# Fitting a nanobody to an anti-sigma factor antagonist

How can one binder cover greasy leucines while accommodating the histidines and charged side chains beside them? That is the problem posed by a helical surface of the target, an anti-sigma factor antagonist from Nonomuraea.

Target: MAGLILNNRPLPGGVLIVVSGEVDATNAGQLETYIIDHCRPGEHVVLDLSAMTFMDSHGLLALLHTHDFTHRHGADLHLAAVHPMPLRVLELAGIHWALNIHPDVRQASAAISASRHHGPSRRGRCEPDRQPGSG

Starting nanobody: QVQLVESGGGLVQAGGSLRLSCAASGSTISHYIVGWYRQAPGKQRELVAAISASGLTIYADSVKGRFTLSRDNAKNTVYLQMNSLKPEDTAVYYCNVHLNGDYWGQGTQVTVSS

Folding the sequences together gives this model.
Amino acid sequence: MAGLILNNRPLPGGVLIVVSGEVDATNAGQLETYIIDHCRPGEHVVLDLSAMTFMDSHGLLALLHTHDFTHRHGADLHLAAVHPMPLRVLELAGIHWALNIHPDVRQASAAISASRHHGPSRRGRCEPDRQPGSG
Amino acid sequence: QVQLVESGGGLVQAGGSLRLSCAASGSTISHYIVGWYRQAPGKQRELVAAISASGLTIYADSVKGRFTLSRDNAKNTVYLQMNSLKPEDTAVYYCNVHLNGDYWGQGTQVTVSS
Repeated sequence: MAGLILNNRPLPGGVLIVVSGEVDATNAGQLETYIIDHCRPGEHVVLDLSAMTFMDSHGLLALLHTHDFTHRHGADLHLAAVHPMPLRVLELAGIHWALNIHPDVRQASAAISASRHHGPSRRGRCEPDRQPGSG
Repeated sequence: QVQLVESGGGLVQAGGSLRLSCAASGSTISHYIVGWYRQAPGKQRELVAAISASGLTIYADSVKGRFTLSRDNAKNTVYLQMNSLKPEDTAVYYCNVHLNGDYWGQGTQVTVSS
């Protein structure tokens, strides 16, 4: 039973990923994998969080993984339209100031259109269909 | 291939402190997220804390305010300072590096007695 629905579409200079539902331990890996599978090296990622109503520490970890992944490839992670409860989770974790948070998708899109891309990195390509191993 | 070695576990009384270390070899981990997980007997492994390459940290609610994660890139090592330990913190603690897959250490036992 997935409480998480994901969609994507291209933006100038990046990809928009629409996140709907609730993110927790059961689906945070799905979110992370989806973002990685649908980005290209050097492209920014904008998450539309207007329909994401809940997030726990596993969701935070997925955002951190994505943040570091995009930075390694010369781009940034942007969050748009964060609901009050997930925003509170980010604030209590102390990471909201380090993330690119915007009131809506339009402002996030404007921010990535103004940014210069670095070229693709030599490694860390986005790879579709990767299955995570666990020990 | 990265190899991870956890250390610093042991037996401690409730209210006490321990510092866990995760030393990496074979690859520099300074550019990757390092996490600490724990697993108590009969329970699933759970996230305790994680630190990003840029130094951003997150903590599970159950440890927030008591545990502090830090990184020493010169030593290729991550530390978990555990204060105000409780019996429910008793578990095997594992270090994890999230690369193009997950790499795990063998774990270090933490036992908190009342």

All structures and effects come from computational prediction, not measurement. Numbering is sequential along each chain. Replacements are always in the nanobody, and each trial is compared with the baseline, the best design so far.

## Trial 1

Problem: What does Leu56Ile do in CDR2?

Solution: The predicted effect is negative. Leu56 rests against target Ile95, Trp97 and Ala98, whereas the variant has no reliable placement. Branching nearer the backbone may suit this hydrophobic patch poorly.

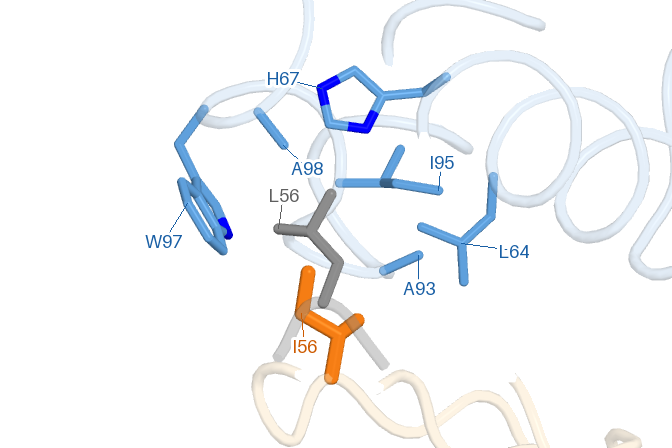
Leu56Ile near target Ile95, Trp97 and Ala98, with the old side chain gray, the new orange and target residues blue. Each close-up shows one of several predicted models, with close polar atoms joined by dashes; the discussion ignores those that don't recur across predictions.

## Trial 2

Problem: How does Ile33Val + Ala53Gly fare in CDR1 and CDR2?

Solution: It is predicted to strengthen binding and becomes the baseline. Val33 keeps isoleucine's packing on target Leu64 and His65, but not Asp68. Gly53 forms a backbone hydrogen bond to Asp68, which alanine only grazed. Binder Leu56 leaves target Ile95. Smaller residues may admit the carboxylate, though neither can be credited alone.

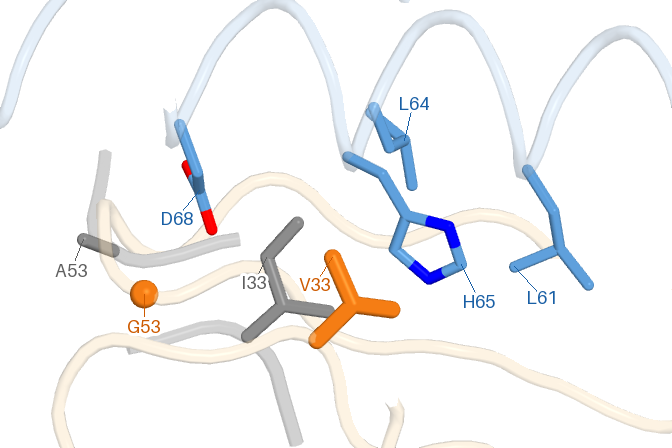
Ile33Val + Ala53Gly near target Leu64, His65 and Asp68.

## Trial 3

Problem: What follows from Ser54Ala in CDR2?

Solution: The predicted effect is strongly positive, giving a new baseline. Both side chains merely brush target His67 and Asp68, but binder Val33 gains a backbone hydrogen bond to Asp68. Losing the hydroxyl may let the loops settle better.

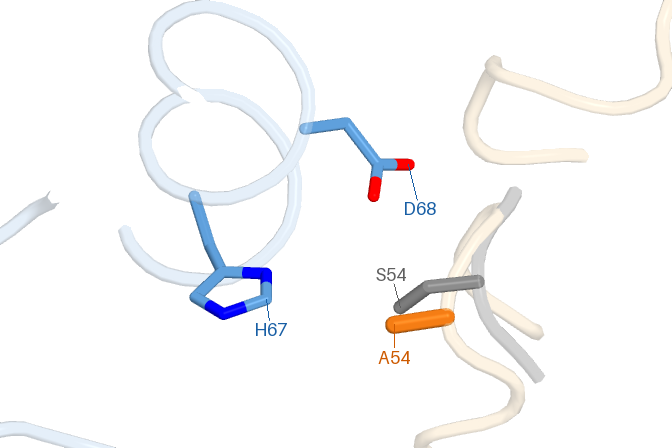
Ser54Ala near target His67 and Asp68.

## Trial 4

Problem: What happens with Tyr32Arg + Val33Tyr in CDR1?

Solution: The pair is predicted to weaken binding greatly. Tyr32 lies against target Arg72, and Val33 against Leu64 and His65; the variant cannot be placed confidently. Repulsion between arginines or crowding by tyrosine could be responsible.

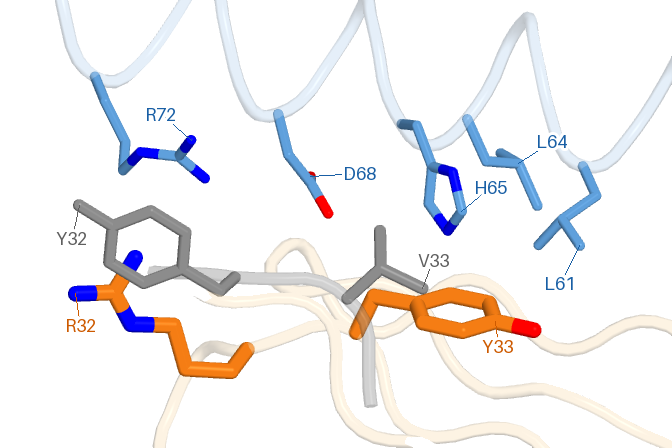
Tyr32Arg + Val33Tyr near target Leu64, His65 and Arg72.

## Trial 5

Problem: How does CDR2 respond to Ser52Asp + Gly53Arg?

Solution: The predicted effect is strongly negative. Ser52 contacts target Leu64 and Gly53 bonds to Asp68, but the variant's position is uncertain. Burying charge against leucine is generally costly, and arginine may be too large here.

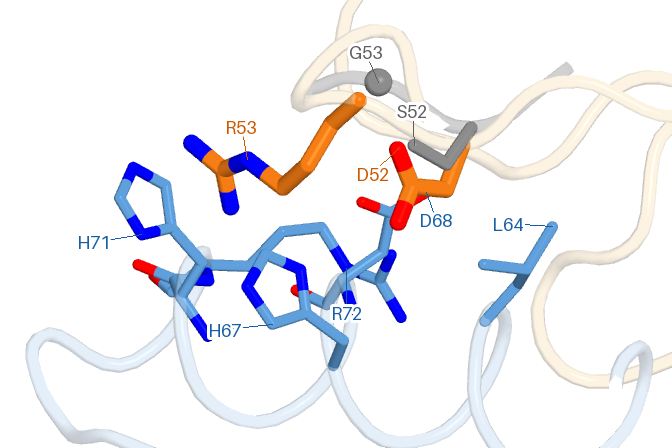
Ser52Asp + Gly53Arg, laid onto the earlier pose, near target Leu64 and Asp68.

## Trial 6

Problem: What comes of Val33Thr + Asp102Glu in CDR1 and CDR3?

Solution: Predicted to strengthen binding, this pair becomes the baseline. Threonine, shaped like valine but bearing a hydroxyl, keeps the old contacts and adds hydrogen bonds to target Asp68 and the Leu64 backbone. Binder framework Leu47 gains packing on target Ser57 and His58. Neither residue at 102 touches the target steadily, so threonine is the likelier contributor, although it is not tested alone.

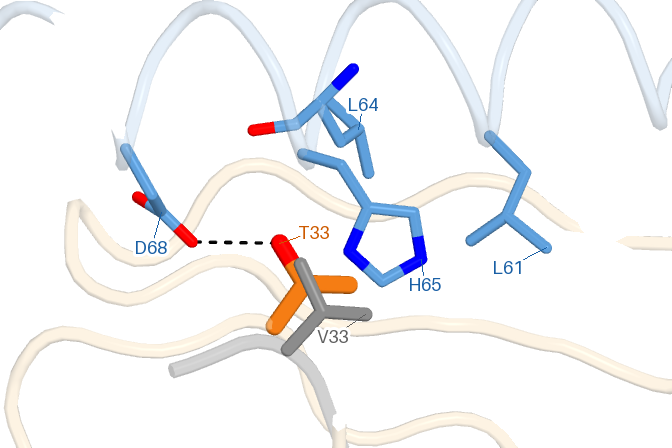
Val33Thr near target Leu64, His65 and Asp68.

## Trial 7

Problem: What does Thr33Arg do in CDR1?

Solution: It is predicted to weaken binding sharply. Threonine's network with target Leu64, His65 and Asp68 gives way to an unreliable pose. Arginine could pair with aspartate in principle, but probably lacks room.

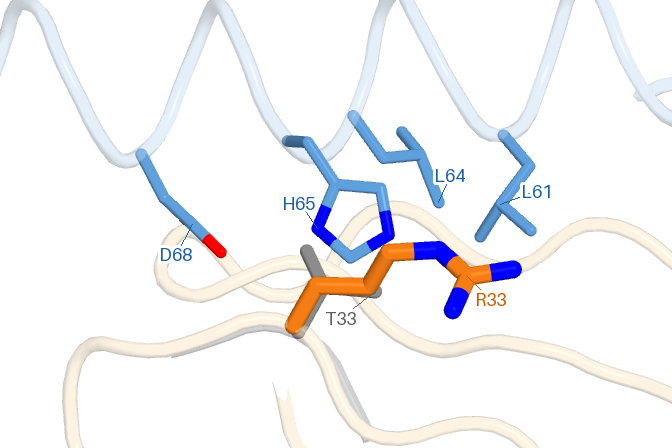
Thr33Arg, laid onto the earlier pose, near target Leu64, His65 and Asp68.

## Trial 8

Problem: How does Ala50Pro + Asn100Asp fare in CDR2 and CDR3?

Solution: The predicted effect is negative. Pro50 presses on target Leu61 and Leu64, which alanine only skims, and binder Ile58 reaches target Ala93. However, binder Thr33 loses its bond and packing with Leu64, and binder Leu47 leaves target His58. Position 100 has no steady contact either way. The added packing may displace more useful interactions.

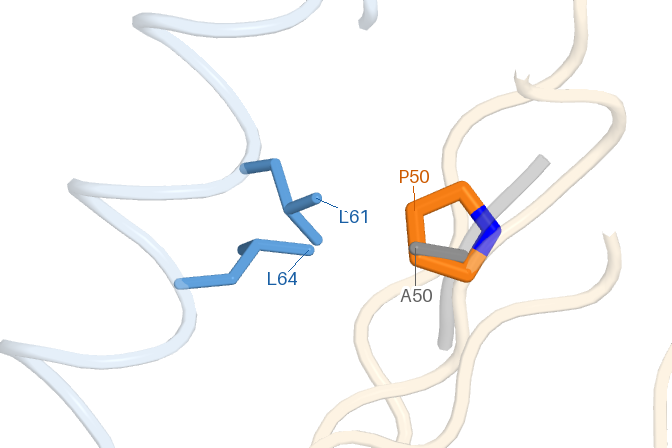
Ala50Pro near target Leu61 and Leu64.

## Trial 9

Problem: What follows from Ser52Thr + Ala54Lys in CDR2?

Solution: Together they are predicted to weaken binding greatly. Thr52 adds target Asp68 to serine's Leu64 contact, Lys54 reaches target His71, and binder Leu56 regains target Ile95. Yet binder Thr33 loses Leu64, and binder Leu47 loses target Ser57. Extra bulk may shift the nanobody.

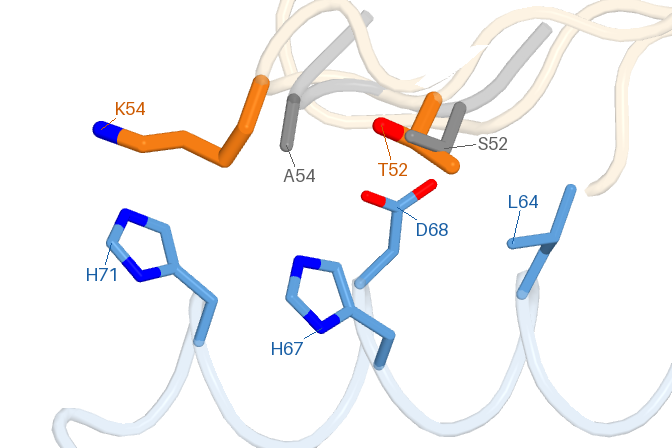
Ser52Thr + Ala54Lys near target Leu64, Asp68 and His71.

## Trial 10

Problem: What happens with Thr33Ser + Leu99Ala in CDR1 and CDR3?

Solution: The predicted effect is strongly negative. Ser33 keeps both bonds to target Asp68 but loses the Leu64 bond and the packing on Leu64 and His65. Binder Leu56 also leaves Leu64. Threonine's methyl probably matters, though position 99, without steady target contact, could contribute indirectly.

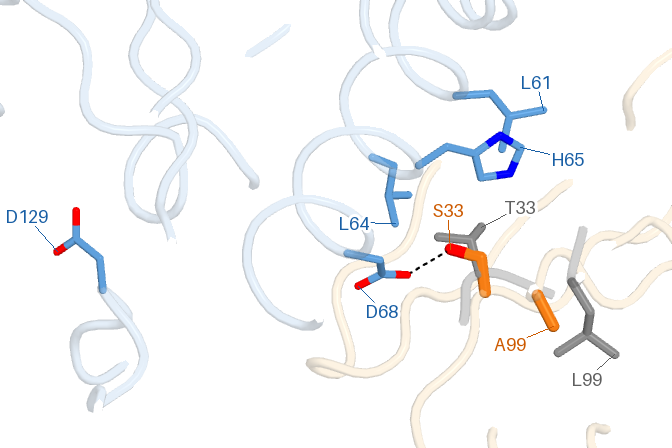
Thr33Ser + Leu99Ala with target Leu64, His65 and Asp68.

## Trial 11

Problem: How does CDR2 respond to Gly53Lys?

Solution: This replacement is predicted to weaken binding severely. Lys53 retains the backbone bond to target Asp68 and packs against that residue, but binder Thr33 loses its hold on target Leu64. Space seems to matter more here than opposite charge.

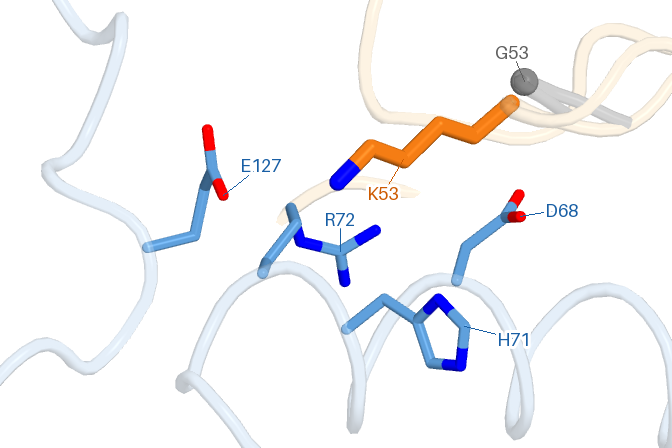
Gly53Lys near target Asp68, His71 and Arg72.

## Trial 12

Problem: What comes of Tyr32Arg + Thr57Tyr in CDR1 and CDR2?

Solution: The predicted effect is strongly negative. Tyr32 contacts target Arg72 and Thr57 grazes Ala93 and Ile95, while the variant finds no dependable placement. As in trial 4, Arg32 may repel Arg72, but the accompanying replacement prevents a firm attribution.

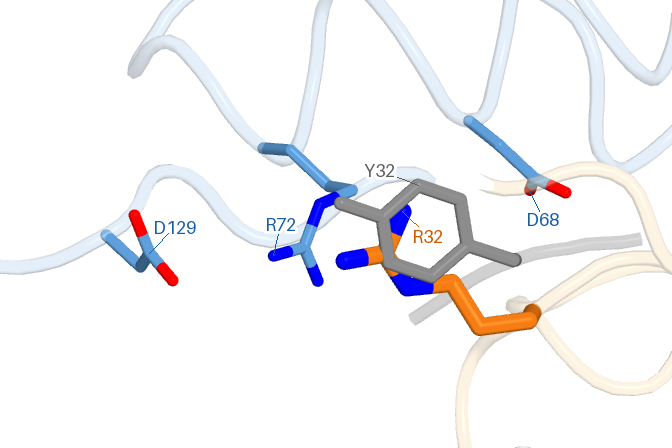
Tyr32Arg near target Asp68 and Arg72.

## Trial 13

Problem: What does Tyr32Trp do in CDR1?

Solution: It is predicted to weaken binding. Both rings pack on target Arg72, and binder His98 gains packing on target Glu32. But binder Thr33 loses target Leu64, and binder Leu47 loses target His58, suggesting that the larger ring disturbs the fit.

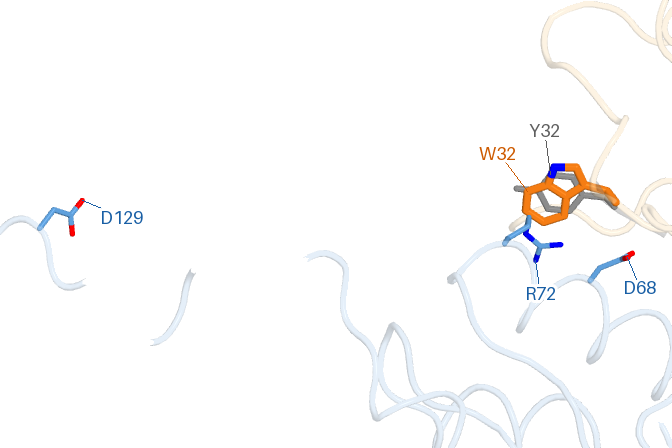
Tyr32Trp near target Asp68 and Arg72.

## Trial 14

Problem: How does His98Glu fare in CDR3?

Solution: The predicted effect is about neutral, and the baseline stays. Glu98 keeps the packing on target His65 but exchanges a hydrogen bond to target Glu32 for nearby like charge. The contacts do not explain why this costs so little.

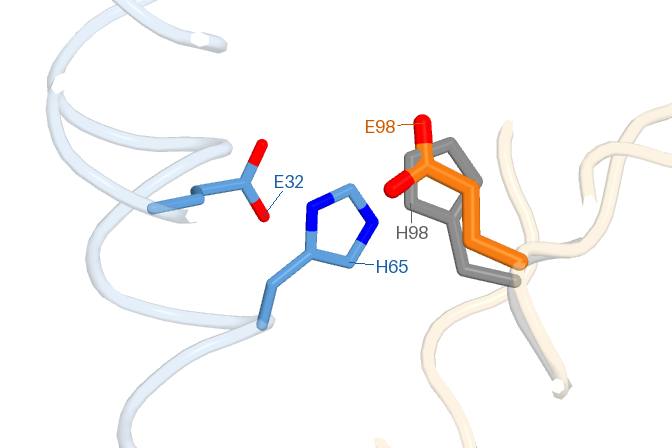
His98Glu near target Glu32 and His65.

## Trial 15

Problem: What follows from His98Asp in CDR3?

Solution: Predicted binding is essentially unchanged, so His98 remains. The shorter acid also brings like charge near target Glu32 and loses the His65 packing, while binder Leu47 leaves target His58. Histidine's contacts apparently contribute little.

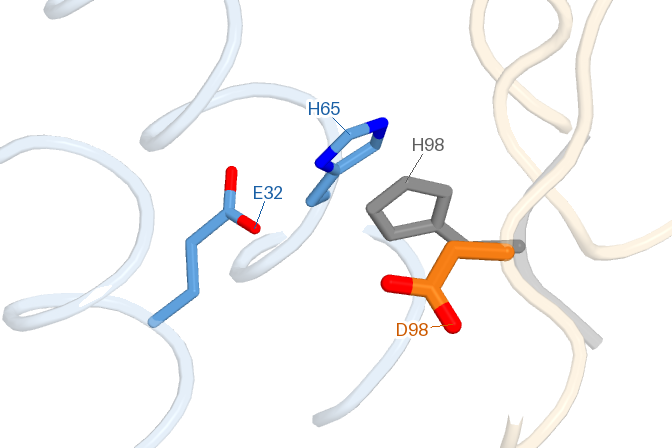
His98Asp near target Glu32 and His65.

## Trial 16

Problem: What happens with Ala50Trp + Leu99Asp in CDR2 and CDR3?

Solution: The pair is predicted to weaken binding greatly. Ala50 lightly touches target Leu61 and Leu64, Leu99 has no steady partner, and the variant's pose is unreliable. Tryptophan may overfill the space, or aspartate may unsettle CDR3.

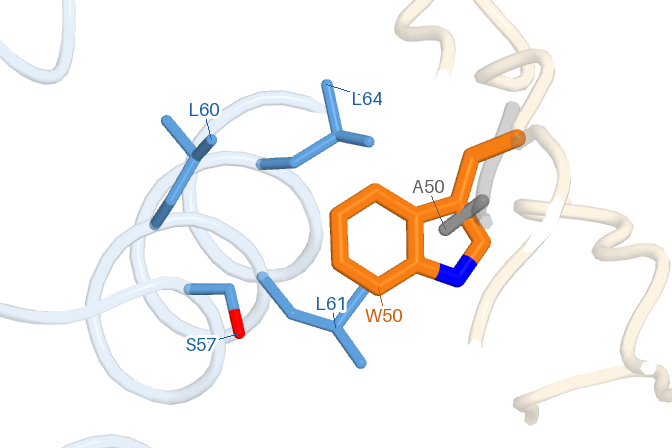
Ala50Trp near target Leu61 and Leu64.

## What this target wants

The best design comes from trial 6 and carries Ile33Thr + Ala53Gly + Ser54Ala + Asp102Glu. It has a confidently modelled interface and is predicted to bind far more strongly than the start.

Final nanobody: QVQLVESGGGLVQAGGSLRLSCAASGSTISHYTVGWYRQAPGKQRELVAAISGAGLTIYADSVKGRFTLSRDNAKNTVYLQMNSLKPEDTAVYYCNVHLNGEYWGQGTQVTVSS

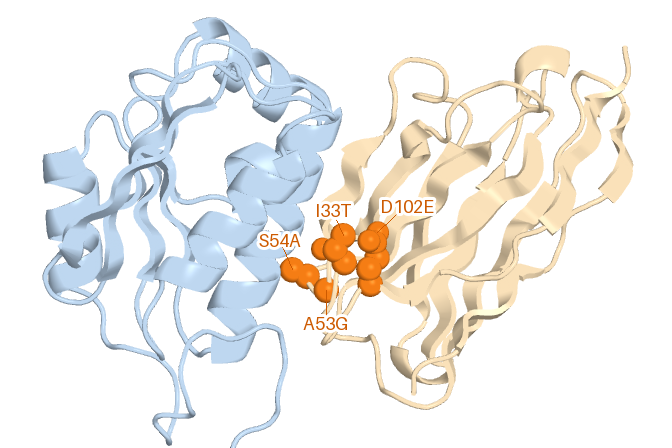
The final complex, with target pale blue, binder pale orange and side chains differing from the start as orange spheres.

The predictions favor compact residues around target Leu64 and Asp68. Binder Thr33 packs against and hydrogen-bonds to this helix, Gly53 offers its backbone to Asp68, and Ser52 and Ala54 keep CDR2 small.

Hydrophobic binder residues cover the adjoining surface: Leu47 meets target Ser57, His58 and Leu61; Leu56 meets Leu64 and Ala98; and Ile58 meets Leu60, Leu61, Leu64 and Ile95. Binder His31 and Tyr32 rest against target Arg72, while position 98 tolerates histidine or either acid.

The predictions disfavor long basic side chains at binder positions 33 and 53, tryptophan at 32 and isoleucine at 56. Less certainly, because these come in pairs, they disfavor arginine at 32, serine at 33 and added bulk at 50, 52 and 54. New contacts repeatedly fail to pay when binder Thr33 loses its grip on target Leu64.